Designing a minibinder against the lipase chaperone of Endozoicomonas montiporae

A surface that mixes aromatic rings with arginines poses a chemical problem: a binder has to cover the greasy parts without stranding charged groups away from water. The lipase chaperone of Endozoicomonas montiporae, possibly represented here by a single domain, offered such a site to a 65-residue helical minibinder. All structures and binding outcomes described here were computed, not measured.

Target sequence: MFSDRLRLFFYCYSQGYGAGSEGAVPKRVQAIRQQPQSSQYNLLAAEFGDDVAERMTRTWDQQALWQQRVQAFVVDKERILADQSLNGVQQAAQIAELRKSRFSSQEQKRFRVFLENPNLIVIK

Starting binder: QNFPKMNYQQLLQMYVDFAFYLGPDPISEEEIEQAKEQLERVAKENGKSDSQIRKLLRNFETLVN

In silico complex, binder last:
């Protein structure tokens, strides 16, 4: 049995498959993602309904906030690594403390994915 | 039929979107397995190798667990 929310996600991403795909119809979701945040809900809702619009805009907002937190950590990690007053053991300890202070244990699992894949979409 | 192809980075982004899309709600083991089957199917349709698919699915599992 296929869950309704799985069906809705793939419905959203599958919309716009067409024989003449020059118009970027399979990329409609990404085109809406590039619009101002104030417009994204209404554009998604008009195309896919309110449930998809709420879930997708929440998804994109959460990803943007997450990316900002990861980027801030990377900046501070690089400062620690560049600090010539610290040896490697001291640097590793400070980076570990930084990671633990900013991310829950569940978030630290997620964190590895974004560190290994820095090209994941950044909102605007 | 010819479908638009997603490169590896685009597939990874779709997998990440899906993990965040599911994340506010509790997700059952059955739903995770169903999601992985669909994600695997999409990656295969986009011509990705078995090793690429395993990496994509591992990232998805990490995000939802």
């Amino acid at each position: 049995m296929f869950s309704d929310r799985l069906r809705l996600f793939f419905y959203c991403y599958s919309q716009g498959y067409g024989a003449g795909s020059e118009g970027a119809v399979p990329k409609r979701v990404q085109a809406i993602r590039q619009q101002p945040q104030s417009s994204q809900y209404n554009l998604l809702a008009a195309e896919f309904g309110d449930d998809v619009a709420e879930r997708m805009t929440r998804t994109w907002d959460q990803q943007a906030l997450w990316q900002q937190r990861v980027q801030a950590f990377v900046v501070d990690k690089e400062r620690i690594l560049a600090d010539q007053s610290l040896n490697g053991v001291q640097q590793a300890a400070q980076i570990a403390e930084l990671r633990k202070s900013r991310f829950s244990s569940q978030e630290q699992k997620r964190f590895r994915v974004f560190l290994e894949n820095p090209n994941l979409i950044v909102i605007k | 039929q010819n479908f638009p192809k997603m490169n590896y980075q685009q597939l990874l982004q779709m997998y990440v979107d899906f993990a965040f899309y599911l994340g506010p709600d509790p997700i059952s083991e059955e739903e995770i397995e169903q999601a992985k089957e669909q994600l695997e199917r999409v990656a295969k349709e986009n011509g990705k190798s078995d090793s690429q698919i395993r990496k994509l699915l591992r990232n998805f599992e990490t995000l939802v667990n």

Each variant was made from the baseline, the best design up to that point, and compared with it. Replacements were always in the binder.

The first variant had methionine in place of Tyr21 and glutamine in place of Leu63. Tyr21, in helix 1, had hydrogen-bonded to the backbone of target Arg5 and lain against Arg5, Phe9, Arg55 and Met56, while Leu63, in helix 3, had touched target Arg110 and Val113. The variant was inferior by the score. No reliable binding pose emerged, and either lost side chain could have been responsible.

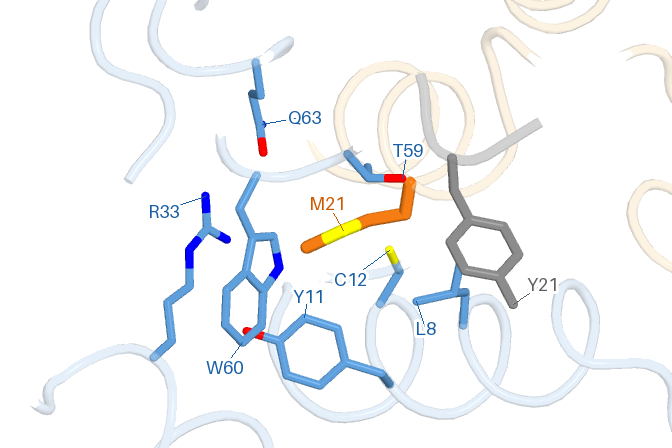
Methionine in place of Tyr21 near target Leu8, Thr59 and Trp60, with the old side chain gray, the new one orange and target residues blue. Dashes in these pictures mark polar contacts in a single prediction; the text counts only contacts that most of the models share.

Threonine in place of Gln13 altered a helix 1 residue that grazed target Arg33, Gln63 and Leu120. Predicted binding was essentially unchanged, and the baseline stayed. Threonine only brushed Leu120, suggesting that this position contributed little.

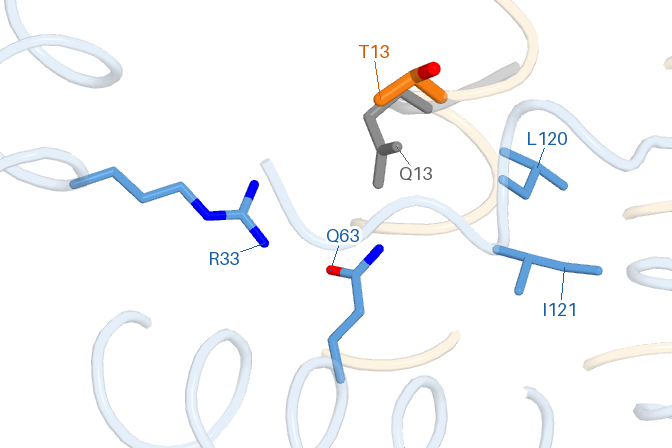
Threonine in place of Gln13, with target Arg33, Gln63 and Leu120.

Isoleucine was then put in place of Phe18, which sat in helix 1 against target Leu6, Phe9 and Phe10. This variant was predicted to bind more tightly and became the baseline. Isoleucine kept all three partners, while binder Ala35 reached target Leu6 and binder Gln34 gained a hydrogen bond to the backbone of target Ser3. The smaller hydrophobic side chain may have let helix 2 settle closer.

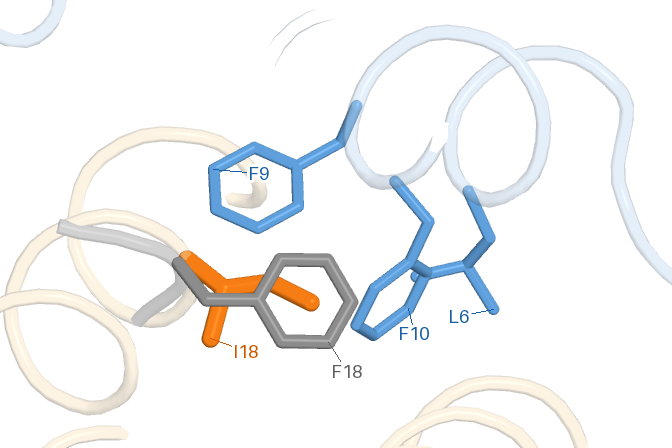
Isoleucine in place of Phe18, with target Leu6, Phe9 and Phe10.

Next came glutamate in place of Gln34 and arginine in place of Asn65. Gln34 had touched target Phe2 and hydrogen-bonded to the backbone of Met1 and Ser3; the backbone of the terminal Asn65 had bonded to target Gln106. The score was about level, and neither replacement was kept. Glutamate retained Phe2 and Ser3, while arginine found no lasting partner, so the lost bonds appeared dispensable.

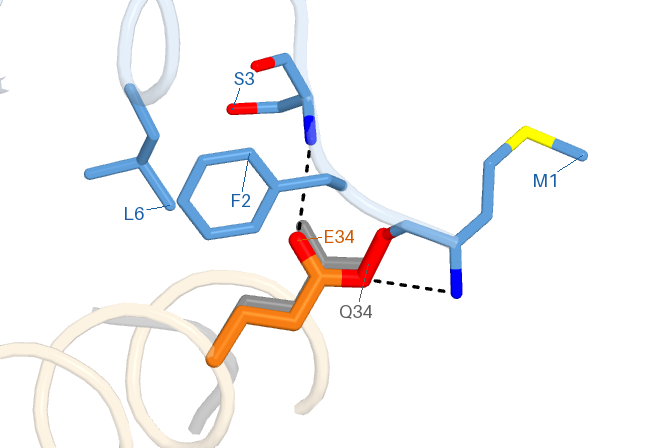
Glutamate in place of Gln34, with target Met1, Phe2, Ser3 and Leu6.

Leucine in place of Arg58 changed a helix 3 residue with no stable target contact. The modelled interaction stayed much the same, as did the baseline. Leucine did not engage the target either.

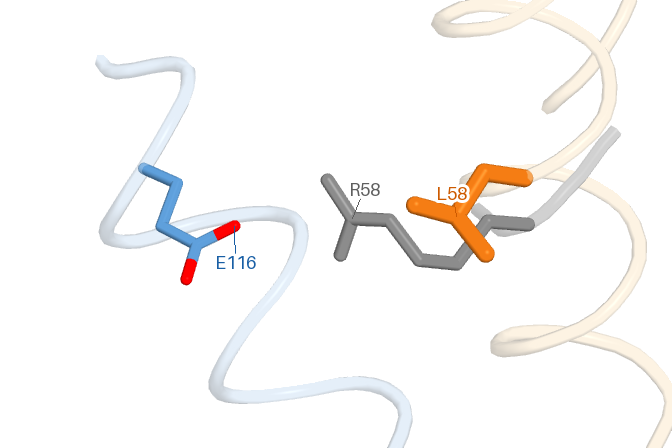
Leucine in place of Arg58, with target Glu116.

Tryptophan in place of Gln34 again changed the residue that held the target's first three positions. Expected affinity hardly moved, and it was not adopted. The indole lay against target Leu6, Arg7 and Phe10, but binder Met14, Ile18 and Leu22 each lost a contact, which plausibly cancelled the gain.

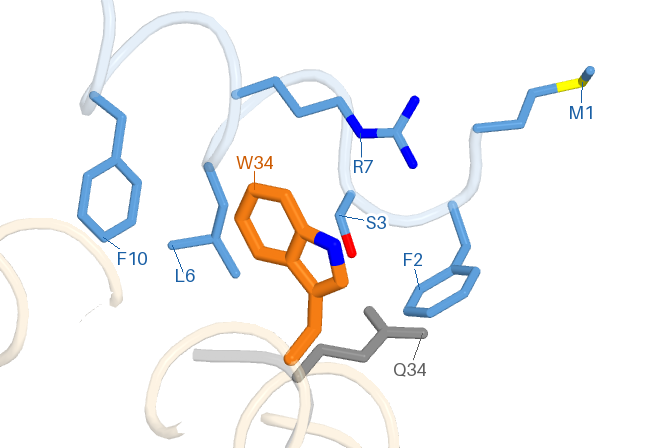
Tryptophan in place of Gln34, with target Phe2, Leu6, Arg7 and Phe10.

Isoleucine in place of Tyr21 exchanged the ring that spanned target Arg5, Phe9, Arg55 and Met56. The variant was predicted to bind more weakly. Isoleucine touched Phe9 and Thr59, and its backbone bonded to Arg55, but the Arg5 hydrogen bond disappeared and neighboring binder residues lost contacts. The site seemed to need tyrosine's combination of reach, flat surface and hydroxyl.

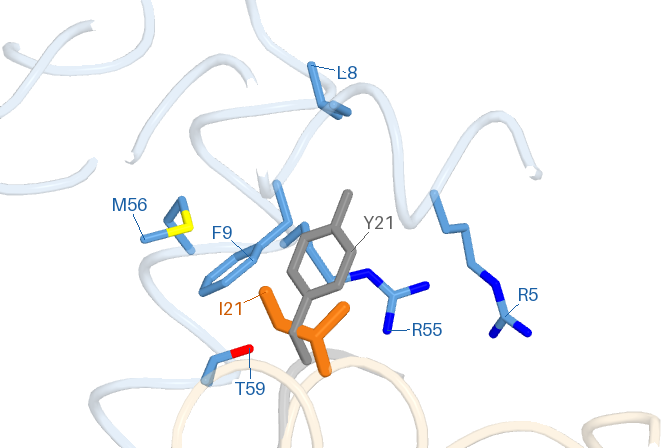
Isoleucine in place of Tyr21, with target Arg5, Phe9, Arg55, Met56 and Thr59.

Another variant combined lysine in place of Asp25 with isoleucine in place of Leu39. Asp25, in the loop after helix 1, had formed salt bridges with target Arg5 and Arg55, and Leu39, in helix 2, had touched target Phe10. The modelled interaction got weaker. Neither new residue held a steady contact. A positive charge beside two arginines was a likely cost, though the lost Phe10 packing may also have mattered.

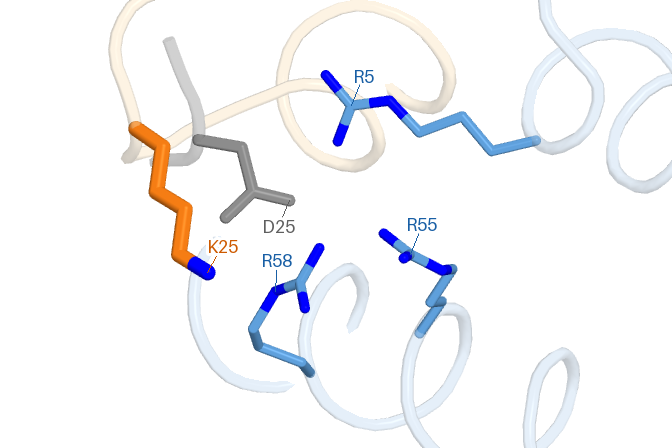
Lysine in place of Asp25, with target Arg5, Arg55 and Arg58.

Histidine in place of Phe20 was paired with tryptophan in place of Leu39. Phe20, in helix 1, had nestled among target Gln62, Gln63, Trp66 and Phe114, and Leu39 against Phe10. The pair was far inferior by the score. The binder could not be placed with confidence, perhaps because histidine was too polar, tryptophan too bulky, or both.

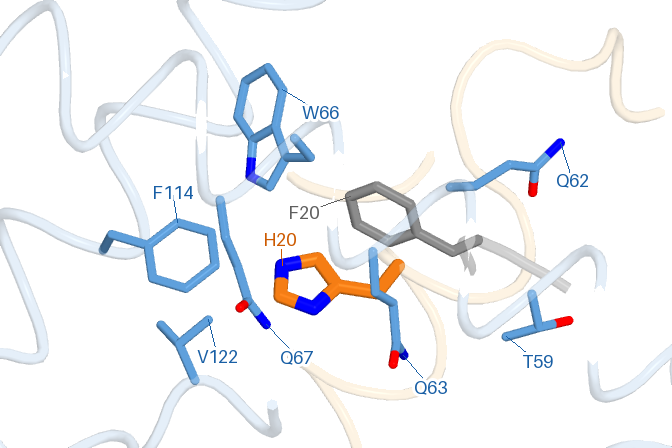
Histidine in place of Phe20, with target Gln62, Gln63, Trp66 and Phe114.

Glutamine in place of Pro24 came with glutamate in place of Asp25. Pro24, at the end of helix 1, had only skimmed target Arg58, while Asp25 paired with Arg5 and Arg55. This variant was expected to enhance affinity greatly and became the baseline. Gln24 packed against Arg58 and hydrogen-bonded to Arg58, Thr59 and the Arg55 backbone; Glu25 kept both salt bridges and added packing against Arg5. Longer polar side chains apparently suited this basic patch, although their separate contributions were unresolved.

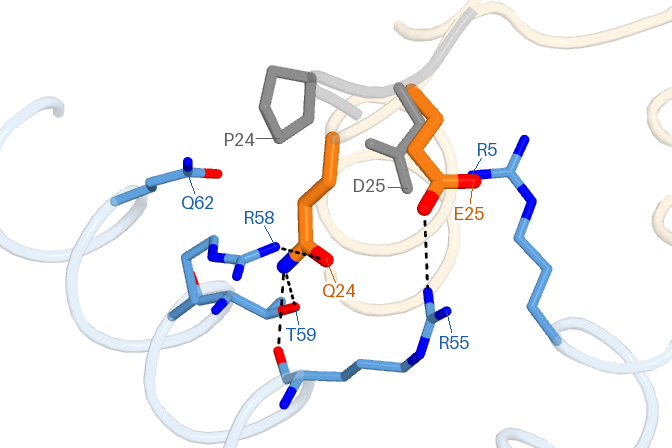
Glutamine in place of Pro24 and glutamate in place of Asp25, with target Arg5, Arg55, Arg58 and Thr59.

Glutamate in place of Leu63 put a charge where leucine had rested on target Arg110 and Val113. Predicted binding became much weaker. No dependable pose remained, despite the opposite charge on Arg110. As the earlier glutamine variant had also hinted, this spot probably needed nonpolar packing.

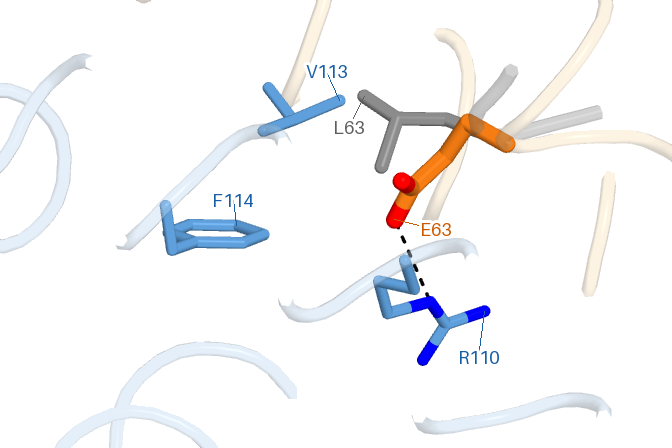
Glutamate in place of Leu63, with target Arg110, Val113 and Phe114.

Glycine in place of Leu12 was tried with lysine in place of Phe20. Leu12, in helix 1, had covered target Asn117 and Leu120, and Phe20 now touched target Arg110 alongside its other partners. The modelled interaction got far weaker, with no trustworthy pose. Glycine removed a side chain and could have loosened the helix, while lysine brought charge into a partly aromatic pocket; either might have sufficed.

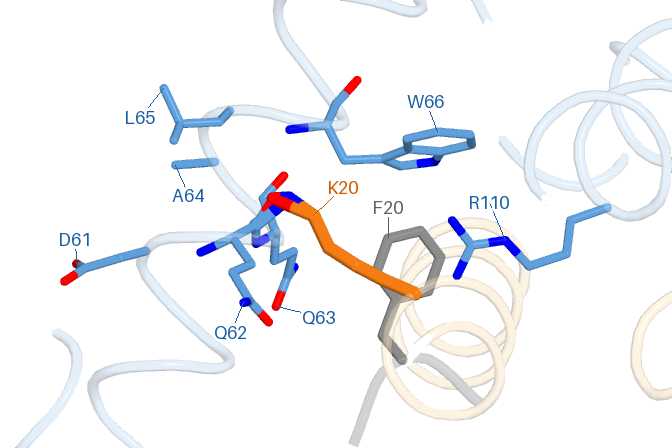
Lysine in place of Phe20, with target Gln62, Gln63, Trp66 and Arg110.

Threonine in place of Gln38 shortened a helix 2 residue that lay on target Phe2 and Phe10. It was superior by the score and was carried forward. Threonine touched only Phe10, and binder Tyr21 picked up target Thr59. These small shifts did not clearly explain the gain.

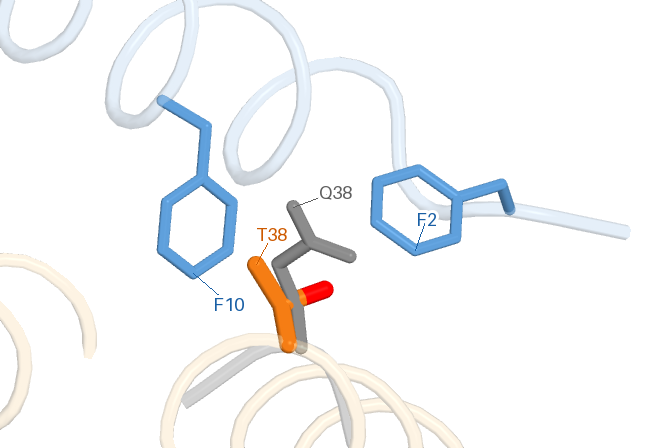
Threonine in place of Gln38, with target Phe2 and Phe10.

Leucine in place of Phe20 was the sole change in the following variant, at the pocket formed by target Gln62, Gln63, Trp66, Arg110 and Phe114. It was expected to reduce affinity sharply. Leucine reached only Gln63, and binder Asp17 lost its hydrogen bond to that residue. Hydrophobicity alone seemed insufficient: the pocket apparently called for a large, nonpolar ring, consistent with the histidine and lysine variants.

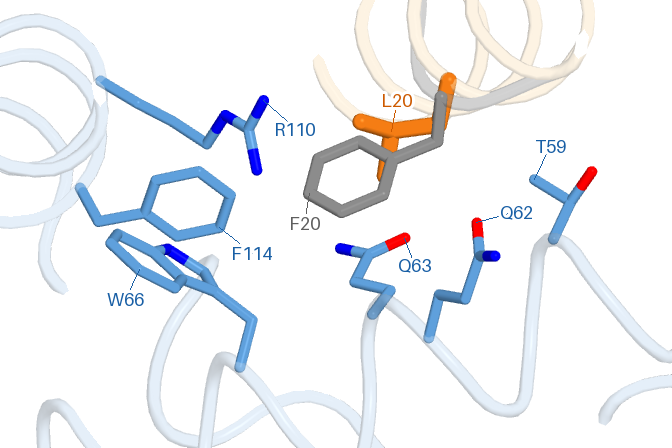
Leucine in place of Phe20, with target Gln63, Trp66, Arg110 and Phe114.

Asparagine in place of Tyr21 accompanied glutamate in place of Gln24. Tyr21 had stretched from target Arg5 and Phe9 to Arg55, Met56 and Thr59, and Gln24 had bonded to Arg55, Arg58 and Thr59. The variant was predicted to bind far more weakly. Asparagine kept only Phe9, and nearby hydrophobic contacts fell away. Glu24 made a salt bridge with Arg58 and still bonded to Thr59, so the missing ring was the likelier cause.

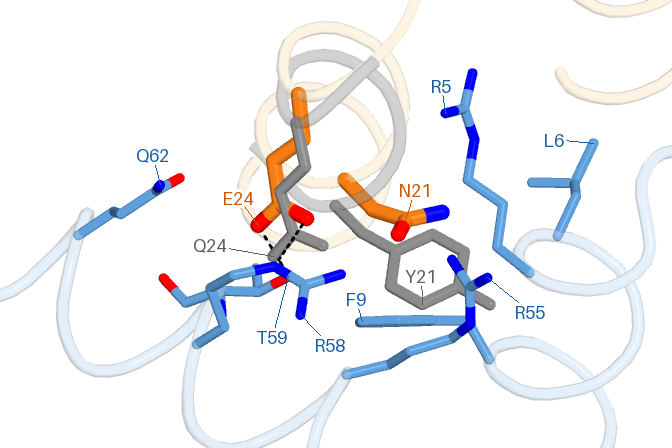
Asparagine in place of Tyr21 and glutamate in place of Gln24, with target Arg5, Phe9, Arg58 and Thr59.

Alanine in place of Tyr21 and aspartate in place of Glu25 shortened two residues that both contacted target Arg5 and Arg55. The result was markedly inferior by the score. Alanine touched just Phe9 and aspartate paired with Arg5 alone, leaving neither in contact with Arg55. Both losses may have contributed.

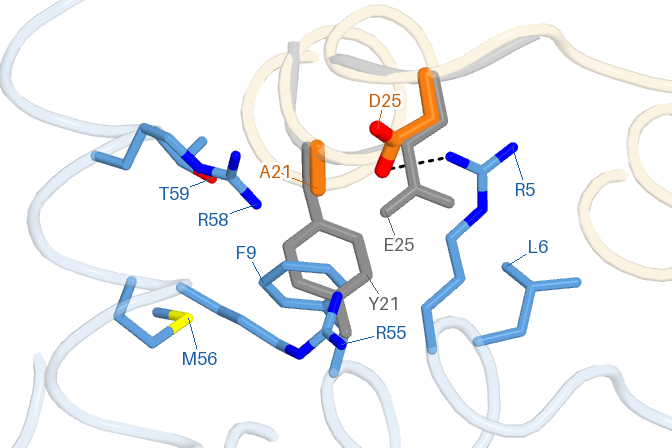
Alanine in place of Tyr21 and aspartate in place of Glu25, with target Arg5, Phe9, Arg55 and Met56.

Tyrosine in place of Met6 and glutamate in place of Gln10 changed the opening loop and helix 1, where neither old residue had a persistent target contact. The modelled interaction got stronger, and both entered the baseline. Tyr6 hydrogen-bonded to the backbone of target Tyr13 and leaned on Lys27, Glu10 formed a salt bridge with Lys27, and the backbone of binder Lys5 bonded to it too. Together they seemed to extend the interface around this lysine.

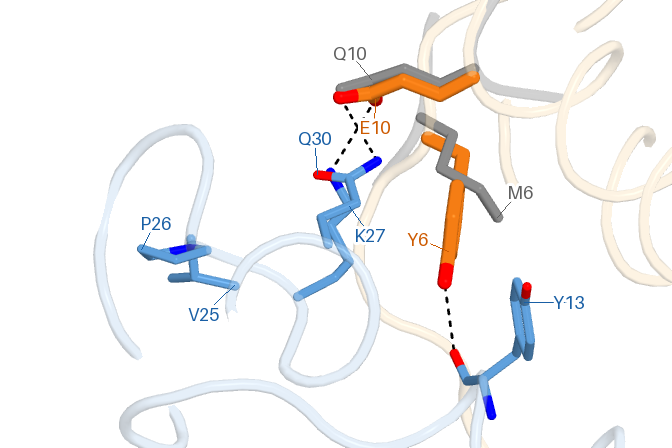
Tyrosine in place of Met6 and glutamate in place of Gln10, with target Tyr13 and Lys27.

Glutamine in place of Tyr21 was combined with phenylalanine in place of Leu39. The tyrosine had bridged target Arg5, Phe9, Arg55 and Met56, and the leucine had met Phe10. A large reduction in affinity was predicted. Phe39 still touched Phe10, but Gln21 reached only Phe9 and Thr59, and the binder's opening loop lost contacts. This fitted the other Tyr21 variants, though crowding by phenylalanine could not be excluded.

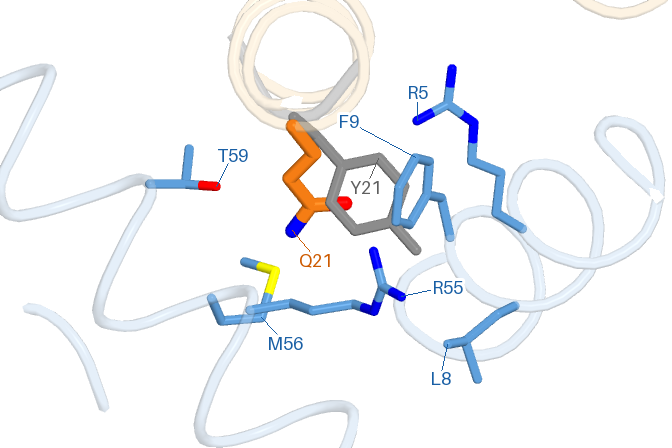
Glutamine in place of Tyr21, with target Arg5, Phe9, Arg55, Met56 and Thr59.

Phenylalanine in place of Met14 went with isoleucine in place of Leu22, both in helix 1. Met14 had packed against target Phe9 and Tyr13; Leu22 had lain on target Arg5 and Leu6, with a backbone hydrogen bond to Arg5. The variant was predicted to bind much more weakly. Phe14 kept only Tyr13, Ile22 kept only the backbone bond, and the opening loop lost contacts with target Tyr13 and Ser14. Shape probably mattered here, since both replacements were still hydrophobic.

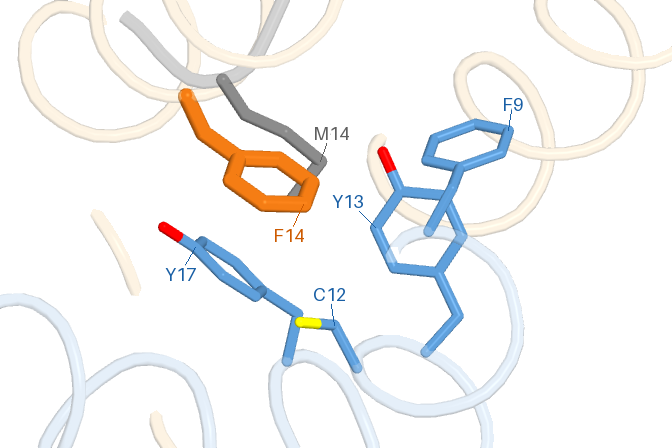
Phenylalanine in place of Met14, with target Phe9, Cys12, Tyr13 and Tyr17.

The best design carried Tyr6, Glu10, Ile18, Gln24, Glu25 and Thr38. It was far superior to the start by the score, with a confidently predicted interface.

Final binder: QNFPKYNYQELLQMYVDIAFYLGQEPISEEEIEQAKETLERVAKENGKSDSQIRKLLRNFETLVN

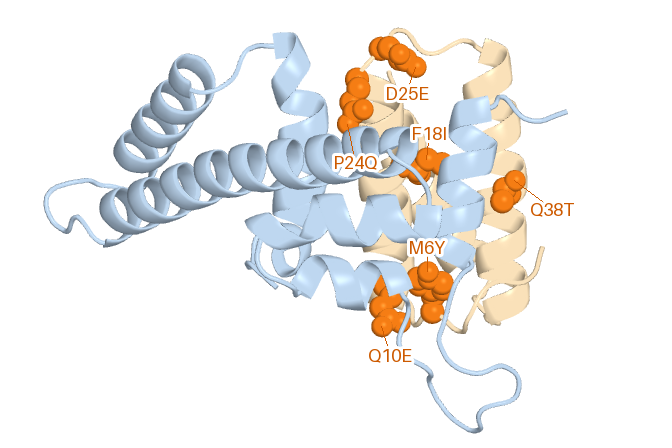
The final complex, with the target pale blue, the binder pale orange and side chains that differ from the start as orange spheres.

Overall, the predictions favored an interface carried by binder helix 1. They preferred phenylalanine at 20 against target Trp66 and Phe114, tyrosine at 21 between target Arg5, Phe9 and Met56, and compact isoleucine at 18 against target Leu6, Phe9 and Phe10. Nonpolar Leu63 supported the interface from helix 3, and threonine was preferred to glutamine at 38. Leu12, Met14, Leu22 and Leu39 looked worth keeping, though each was changed only in a pair.

Around that core, the predictions favored Gln24 with acidic Glu25 facing the target's arginines, and Tyr6 with acidic Glu10 facing target Lys27. Binder positions 13, 34, 58 and 65 tolerated the replacements tried. The changes to avoid were removing the ring at 20 or 21, putting a polar residue at 63 and, less certainly, placing a positive charge at 25.